A binder to this site on the plasmid stabilization protein from Rhizobiaceae faces a mixed chemical problem. The surface is mostly helical, with leucines and isoleucines lying among arginines and acidic residues, so covering nonpolar side chains means approaching charged ones too.

Target sequence: MKTTVLPSARADILKQIGYLIDLGLNPVADRFLEAVRMAIDHVSNTPHAGAPRPMKNRRLLGLRTWSIGGFDEIKLYYLVTDDELVILRVLHGRRDIEGILEA

Starting nanobody: EVQLVESGGGLVQPGGSLTLSCAASGFIDGFYGVAWYRQAPGKKRELVAGIFVTALTKYMDSVKGRFTISRDNAKNSVYLQMNSLRAEDTAVYYCATKDDLLSKGDPWSEDNALWGQGTLVTVSS

All structures and outcomes here come from a structure prediction model, not from measurement, and real binding may differ. Residues are numbered sequentially along each chain, without an antibody scheme. Every mutation is in the binder, and each variant is built on and compared with the running best, initially the starting nanobody.

## Variant 1

In CDR3, Leu102 rests against target Val5, Ile13 and Ile40, while Lys104 forms a salt bridge with target Asp41. What does Leu102Tyr + Lys104Glu do?

Result: Predicted affinity is far lower, and the pair is discarded. The model finds no reliable pose. Tyrosine may crowd the nonpolar patch and glutamate may repel target Asp41, but the effects cannot be separated.

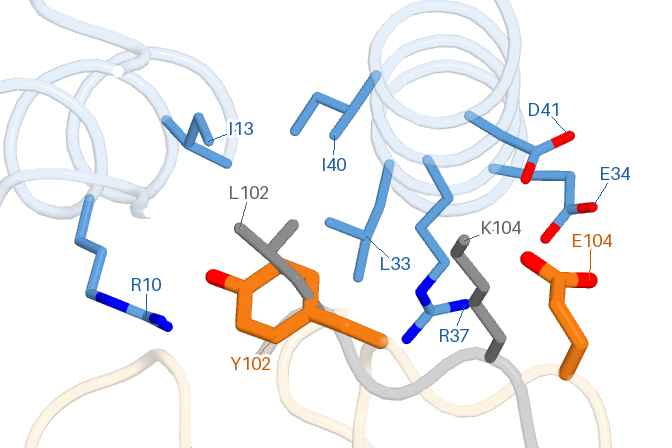
Leu102Tyr + Lys104Glu is overlaid on the earlier pose, with old side chains gray, new ones orange and target residues, including Ile13, Ile40 and Asp41, blue. Throughout, dashed lines are the polar contacts of just the one model drawn; the description keeps to bonds found in a majority of the models.

## Variant 2

Phe52 in CDR2 contacts target Leu33, and binder Leu102 has the same nonpolar partners as before. How does Phe52Glu + Leu102Asp fare?

Result: It is dropped, with lower predicted affinity and an uncertain placement. Carboxylates are costly to strip of water, and these nonpolar partners probably offer little in return.

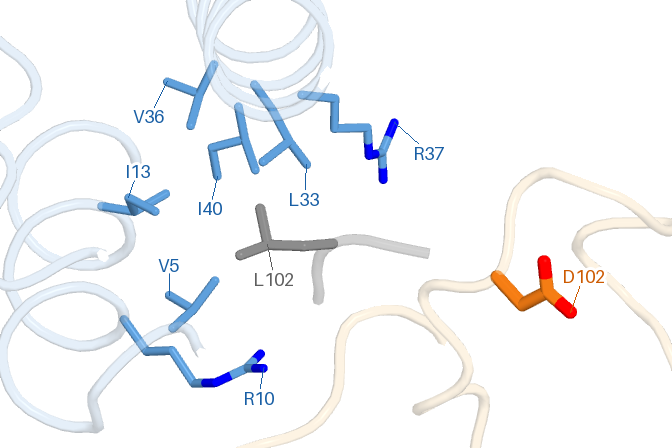
Leu102Asp is overlaid on the earlier pose near target Val5, Ile13 and Ile40.

## Variant 3

Binder Phe52 lies against target Leu33, while Asp100 in CDR3 only grazes target Arg10. What follows from Phe52Leu + Asp100Tyr?

Result: Predicted affinity is higher, making this the running best. The pose shifts: Tyr100 lies against target Arg37, and Leu52 just brushes target Leu33. Binder Asp29 gains a salt bridge to target Arg10, and binder Phe31 meets target Arg10 and Ile13. Binder Leu101 leaves target Leu14 and Leu33 and loses its backbone hydrogen bond to Arg37. The new aromatic and ionic contacts may outweigh those losses, though neither mutation can be credited alone.

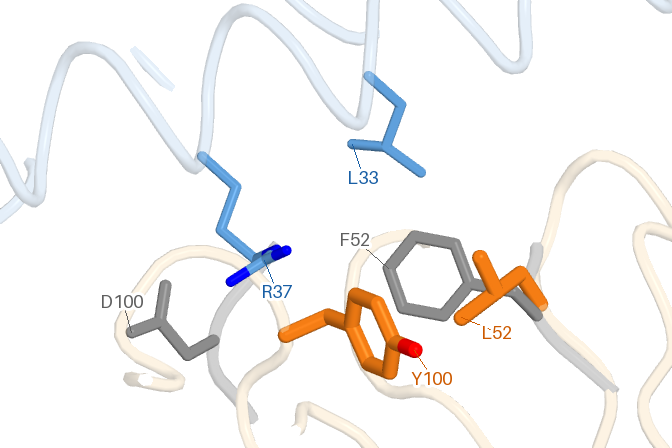
Phe52Leu + Asp100Tyr appears by target Leu33 and Arg37, with the old binder overlaid on the new pose.

## Variant 4

In CDR3, Asp99 forms a salt bridge with target Arg10, and Gly105 skims target Arg37. What happens with Asp99Gly + Gly105Asp?

Result: The pair is rejected, as predicted affinity is much lower. No dependable pose emerges. Losing the charge pair could be responsible, as could changing where the loop has a flexible glycine.

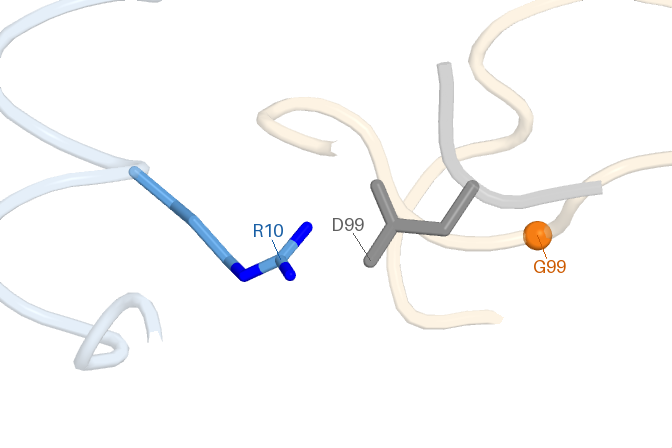
Asp99Gly is superimposed on the earlier pose beside target Arg10.

## Variant 5

Leu52 and Val53 in CDR2 both make marginal contact with target Leu33. Does Leu52Ser + Val53Ile matter?

Result: Predicted affinity is about the same, so the running best stands. Ser52 has no consistent contact, while Ile53 settles against target Leu33. Other contacts rearrange, with the salt bridge from binder Asp29 to target Arg10 among the losses. Gains and losses may cancel.

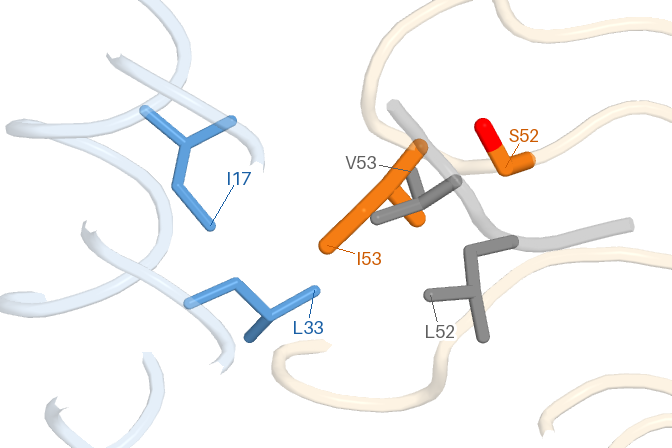
Leu52Ser + Val53Ile is shown with target Ile17 and Leu33.

## Variant 6

In CDR3, Leu101 nestles against target Arg10, Ile13 and Ile40, and Lys104 pairs with target Asp41. What comes of Leu101Gly + Lys104Tyr?

Result: Far lower predicted affinity rules it out, and the model cannot place the binder with confidence. Removing a nonpolar anchor and a complementary charge together probably leaves CDR3 too little to hold on with.

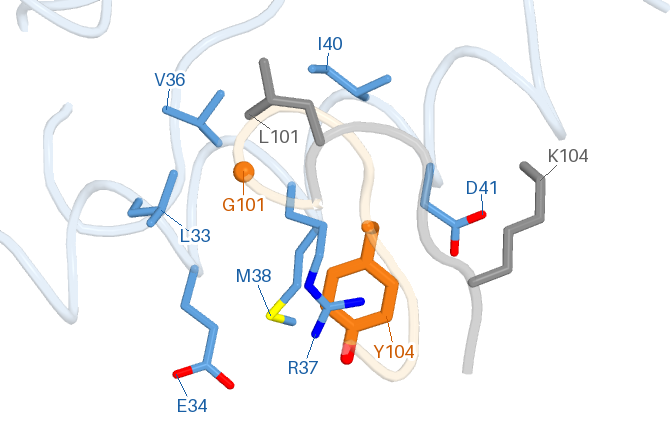
Leu101Gly + Lys104Tyr is overlaid on the earlier pose near target Arg37, Ile40 and Asp41.

## Variant 7

Leu56 in CDR2 grazes target Asp30, and Ser103 in CDR3 makes a backbone hydrogen bond to target Arg37. How does Leu56Ser + Ser103Val compare?

Result: With higher predicted affinity, it becomes the running best. Both contacts persist, while binder Asp29 adds packing against target Arg10, and binder Thr54 against target Leu33. Serine may suit the acidic neighbor and valine may stiffen the loop, but their shares are unknown.

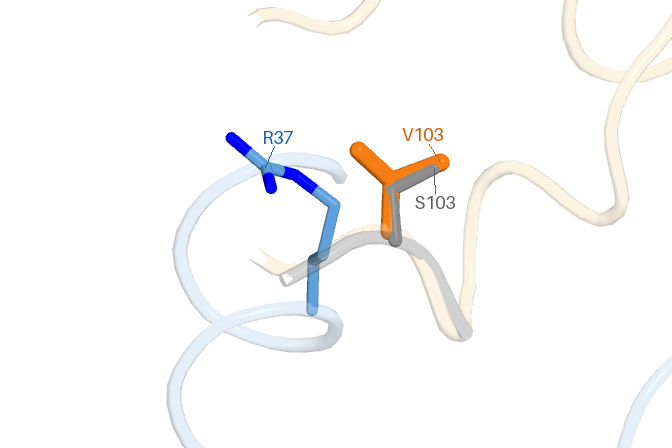
Ser103Val is shown beside target Arg37.

## Variant 8

Gly33 in CDR1 has no consistent contact with the target. What does Gly33Leu do?

Result: Predicted affinity is higher, and the mutation is carried forward. The new leucine makes no lasting target contact either, so contacts do not explain the gain.

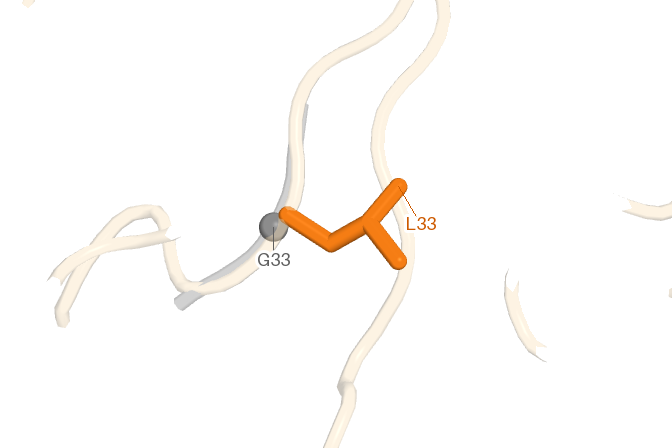
Gly33Leu is shown, with no target residue close enough to draw.

## Variant 9

Gly30, also in CDR1, likewise lacks a regular target partner. What about Gly30Pro?

Result: This becomes the running best, with higher predicted affinity. Pro30 sits against target Leu14, binder Phe31 reaches target Ile17, and binder Val53 closes on target Leu33. Proline plausibly supplies nonpolar surface while restraining the loop.

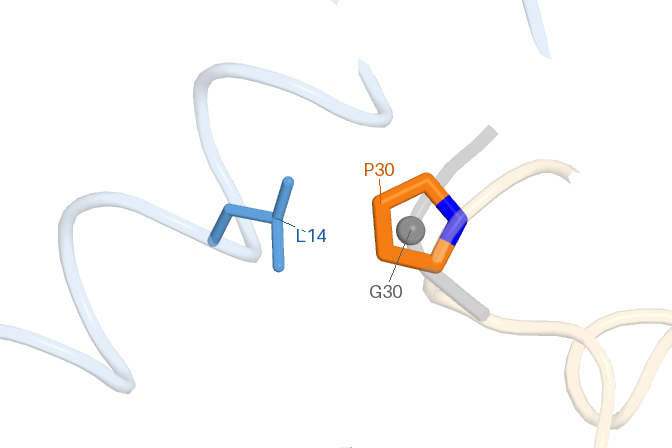
Gly30Pro is shown next to target Leu14.

## Variant 10

Neither Asp106 nor Asn112 in CDR3 reliably touches the target. What is the effect of Asp106Ser + Asn112Asp?

Result: Predicted affinity hardly moves, and the pair is not kept. Both positions stay out of steady contact, probably leaving their charges unimportant.

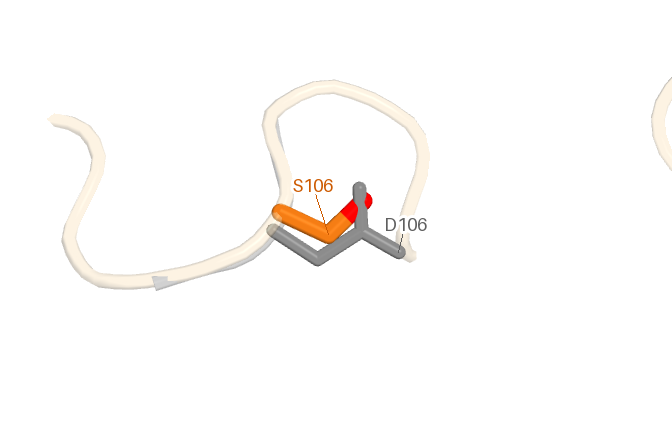
Asp106Ser appears with no target residue in drawing range.

## Variant 11

Ala55 in CDR2 holds no stable target contact. Does Ala55Gly change anything?

Result: The running best stays, since predicted affinity is similar. Glycine also lacks a partner, suggesting that the methyl group contributes little.

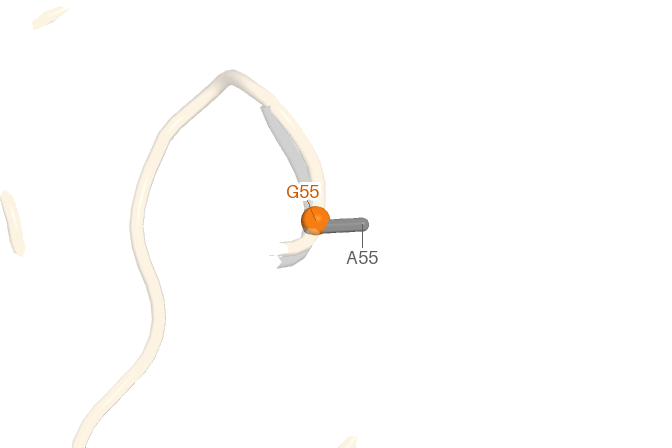
Ala55Gly is shown without any target residue near enough to include.

## Variant 12

Binder Pro30 contacts target Leu14, and binder Val103 has the backbone hydrogen bond to target Arg37. How does Pro30Arg + Val103Thr fare?

Result: Predicted affinity is lower, so neither mutation stays. Thr103 keeps the hydrogen bond, while Arg30 only skims target Arg10. Binder Tyr32 moves onto the target, but binder Asp29 loses its salt bridge and binder Phe31 leaves target Arg10 and Ile13. This CDR1 rearrangement is a likely cause, although threonine may contribute.

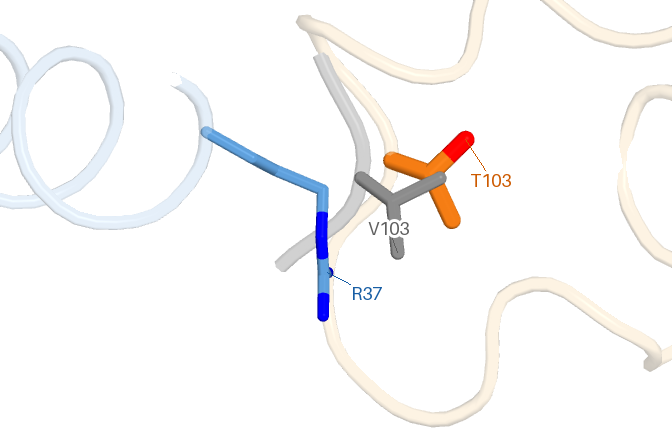
Val103Thr is shown with target Arg37.

## Variant 13

Binder Pro30 rests on target Leu14, while binder Lys104 lies against target Asp41 in a salt bridge. What follows from Pro30Gln + Lys104Pro?

Result: Predicted affinity is far lower, and the variant is set aside. Gln30 makes a backbone hydrogen bond to target Arg10, from which binder Asp29 and Phe31 disengage. Pro104 gives up target Asp41 and merely brushes Arg37. Disturbing both loops at once may explain the large drop.

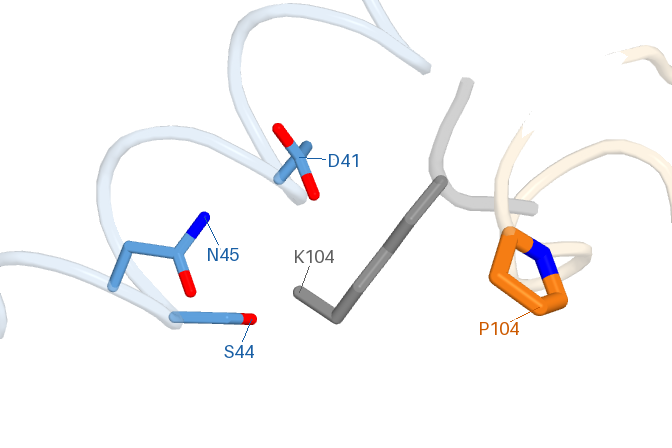
Lys104Pro is shown near target Asp41, Ser44 and Asn45.

## Variant 14

Binder Ser56 lightly touches target Asp30, and binder Leu102 now leans on target Thr3. What does Ser56Gly + Leu102Ile bring?

Result: Little changes in predicted affinity, and the running best remains. Both positions keep their partners. Binder Leu101 gains target Val5, perhaps offsetting losses that include binder Tyr100's hydrogen bond and binder Lys104's salt bridge. That bridge therefore seems dispensable here.

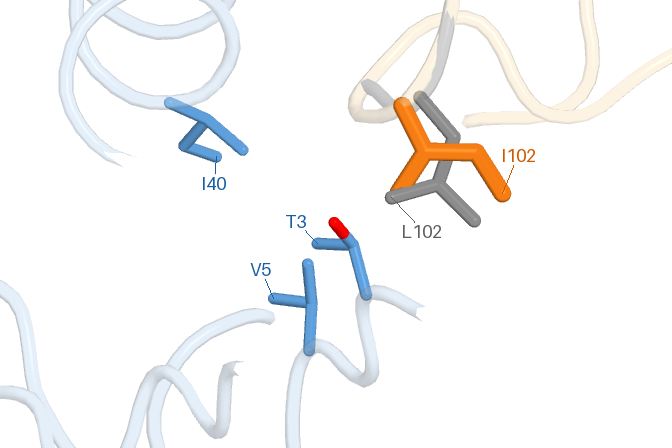
Leu102Ile is shown with target Thr3, Val5 and Ile40.

## Variant 15

Tyr32 in CDR1 has no persistent target contact in the running best. What happens with Tyr32Phe?

Result: Predicted affinity is essentially unchanged, and tyrosine stays. Phenylalanine is similarly unengaged, so the hydroxyl appears to matter little.

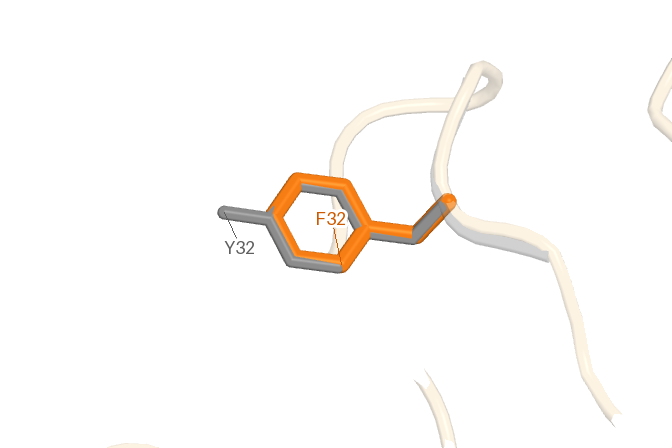
Tyr32Phe appears with no target residue close enough to show.

## Variant 16

Val53 in CDR2 sits against target Leu33. How does Val53Tyr compare?

Result: Valine is retained, because predicted affinity is lower with tyrosine. Tyr53 reaches target Leu14 instead, and binder Leu52 also loses its packing against target Leu33. The ring is probably too bulky for a spot that accepts valine or isoleucine.

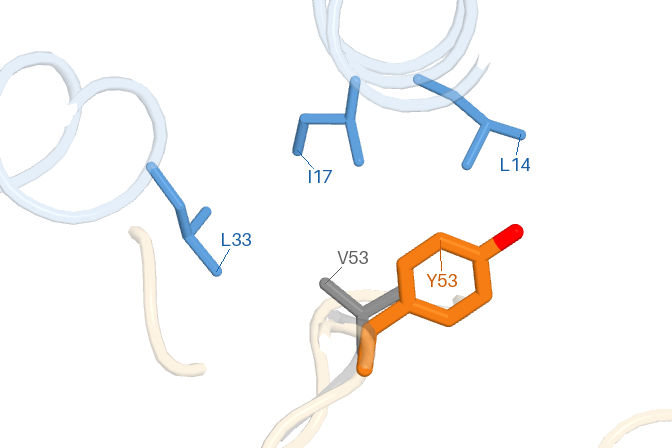
Val53Tyr is shown among target Leu14, Ile17 and Leu33.

## What the target wants

The overall best carries Gly30Pro + Gly33Leu + Phe52Leu + Leu56Ser + Asp100Tyr + Ser103Val. Its predicted affinity is far higher than the starting nanobody's, and its interface is confidently modelled.

Final sequence: EVQLVESGGGLVQPGGSLTLSCAASGFIDPFYLVAWYRQAPGKKRELVAGILVTASTKYMDSVKGRFTISRDNAKNSVYLQMNSLRAEDTAVYYCATKDYLLVKGDPWSEDNALWGQGTLVTVSS

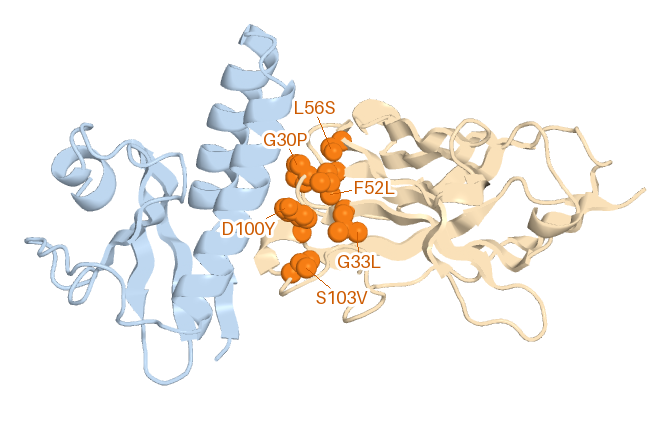
The final complex shows the target in pale blue and the binder in pale orange, with side chains that differ from the start as orange spheres.

The predictions favor nonpolar cover for target Ile13, Leu14, Ile17 and Leu33. The binder supplies it with proline at 30, an aromatic ring at 31 and aliphatic side chains at 52, 53 and 101. Leucine at binder position 33 is also favored, without steady contact.

Around that center, they favor polar partners: binder Asp29 and Asp99 for target Arg10, binder Thr54 for target Asp30, and binder Lys104 for target Asp41. Target Arg37 is held by binder Tyr100 and by backbone hydrogen bonds from binder Val103 and Gly105.

They argue against a bulky ring at binder position 53. On the weaker evidence of paired mutations, they also disfavor acids at binder positions 52, 102 and 105, tyrosine at 102, glycine at 99 or 101, and replacing binder Pro30 or Lys104.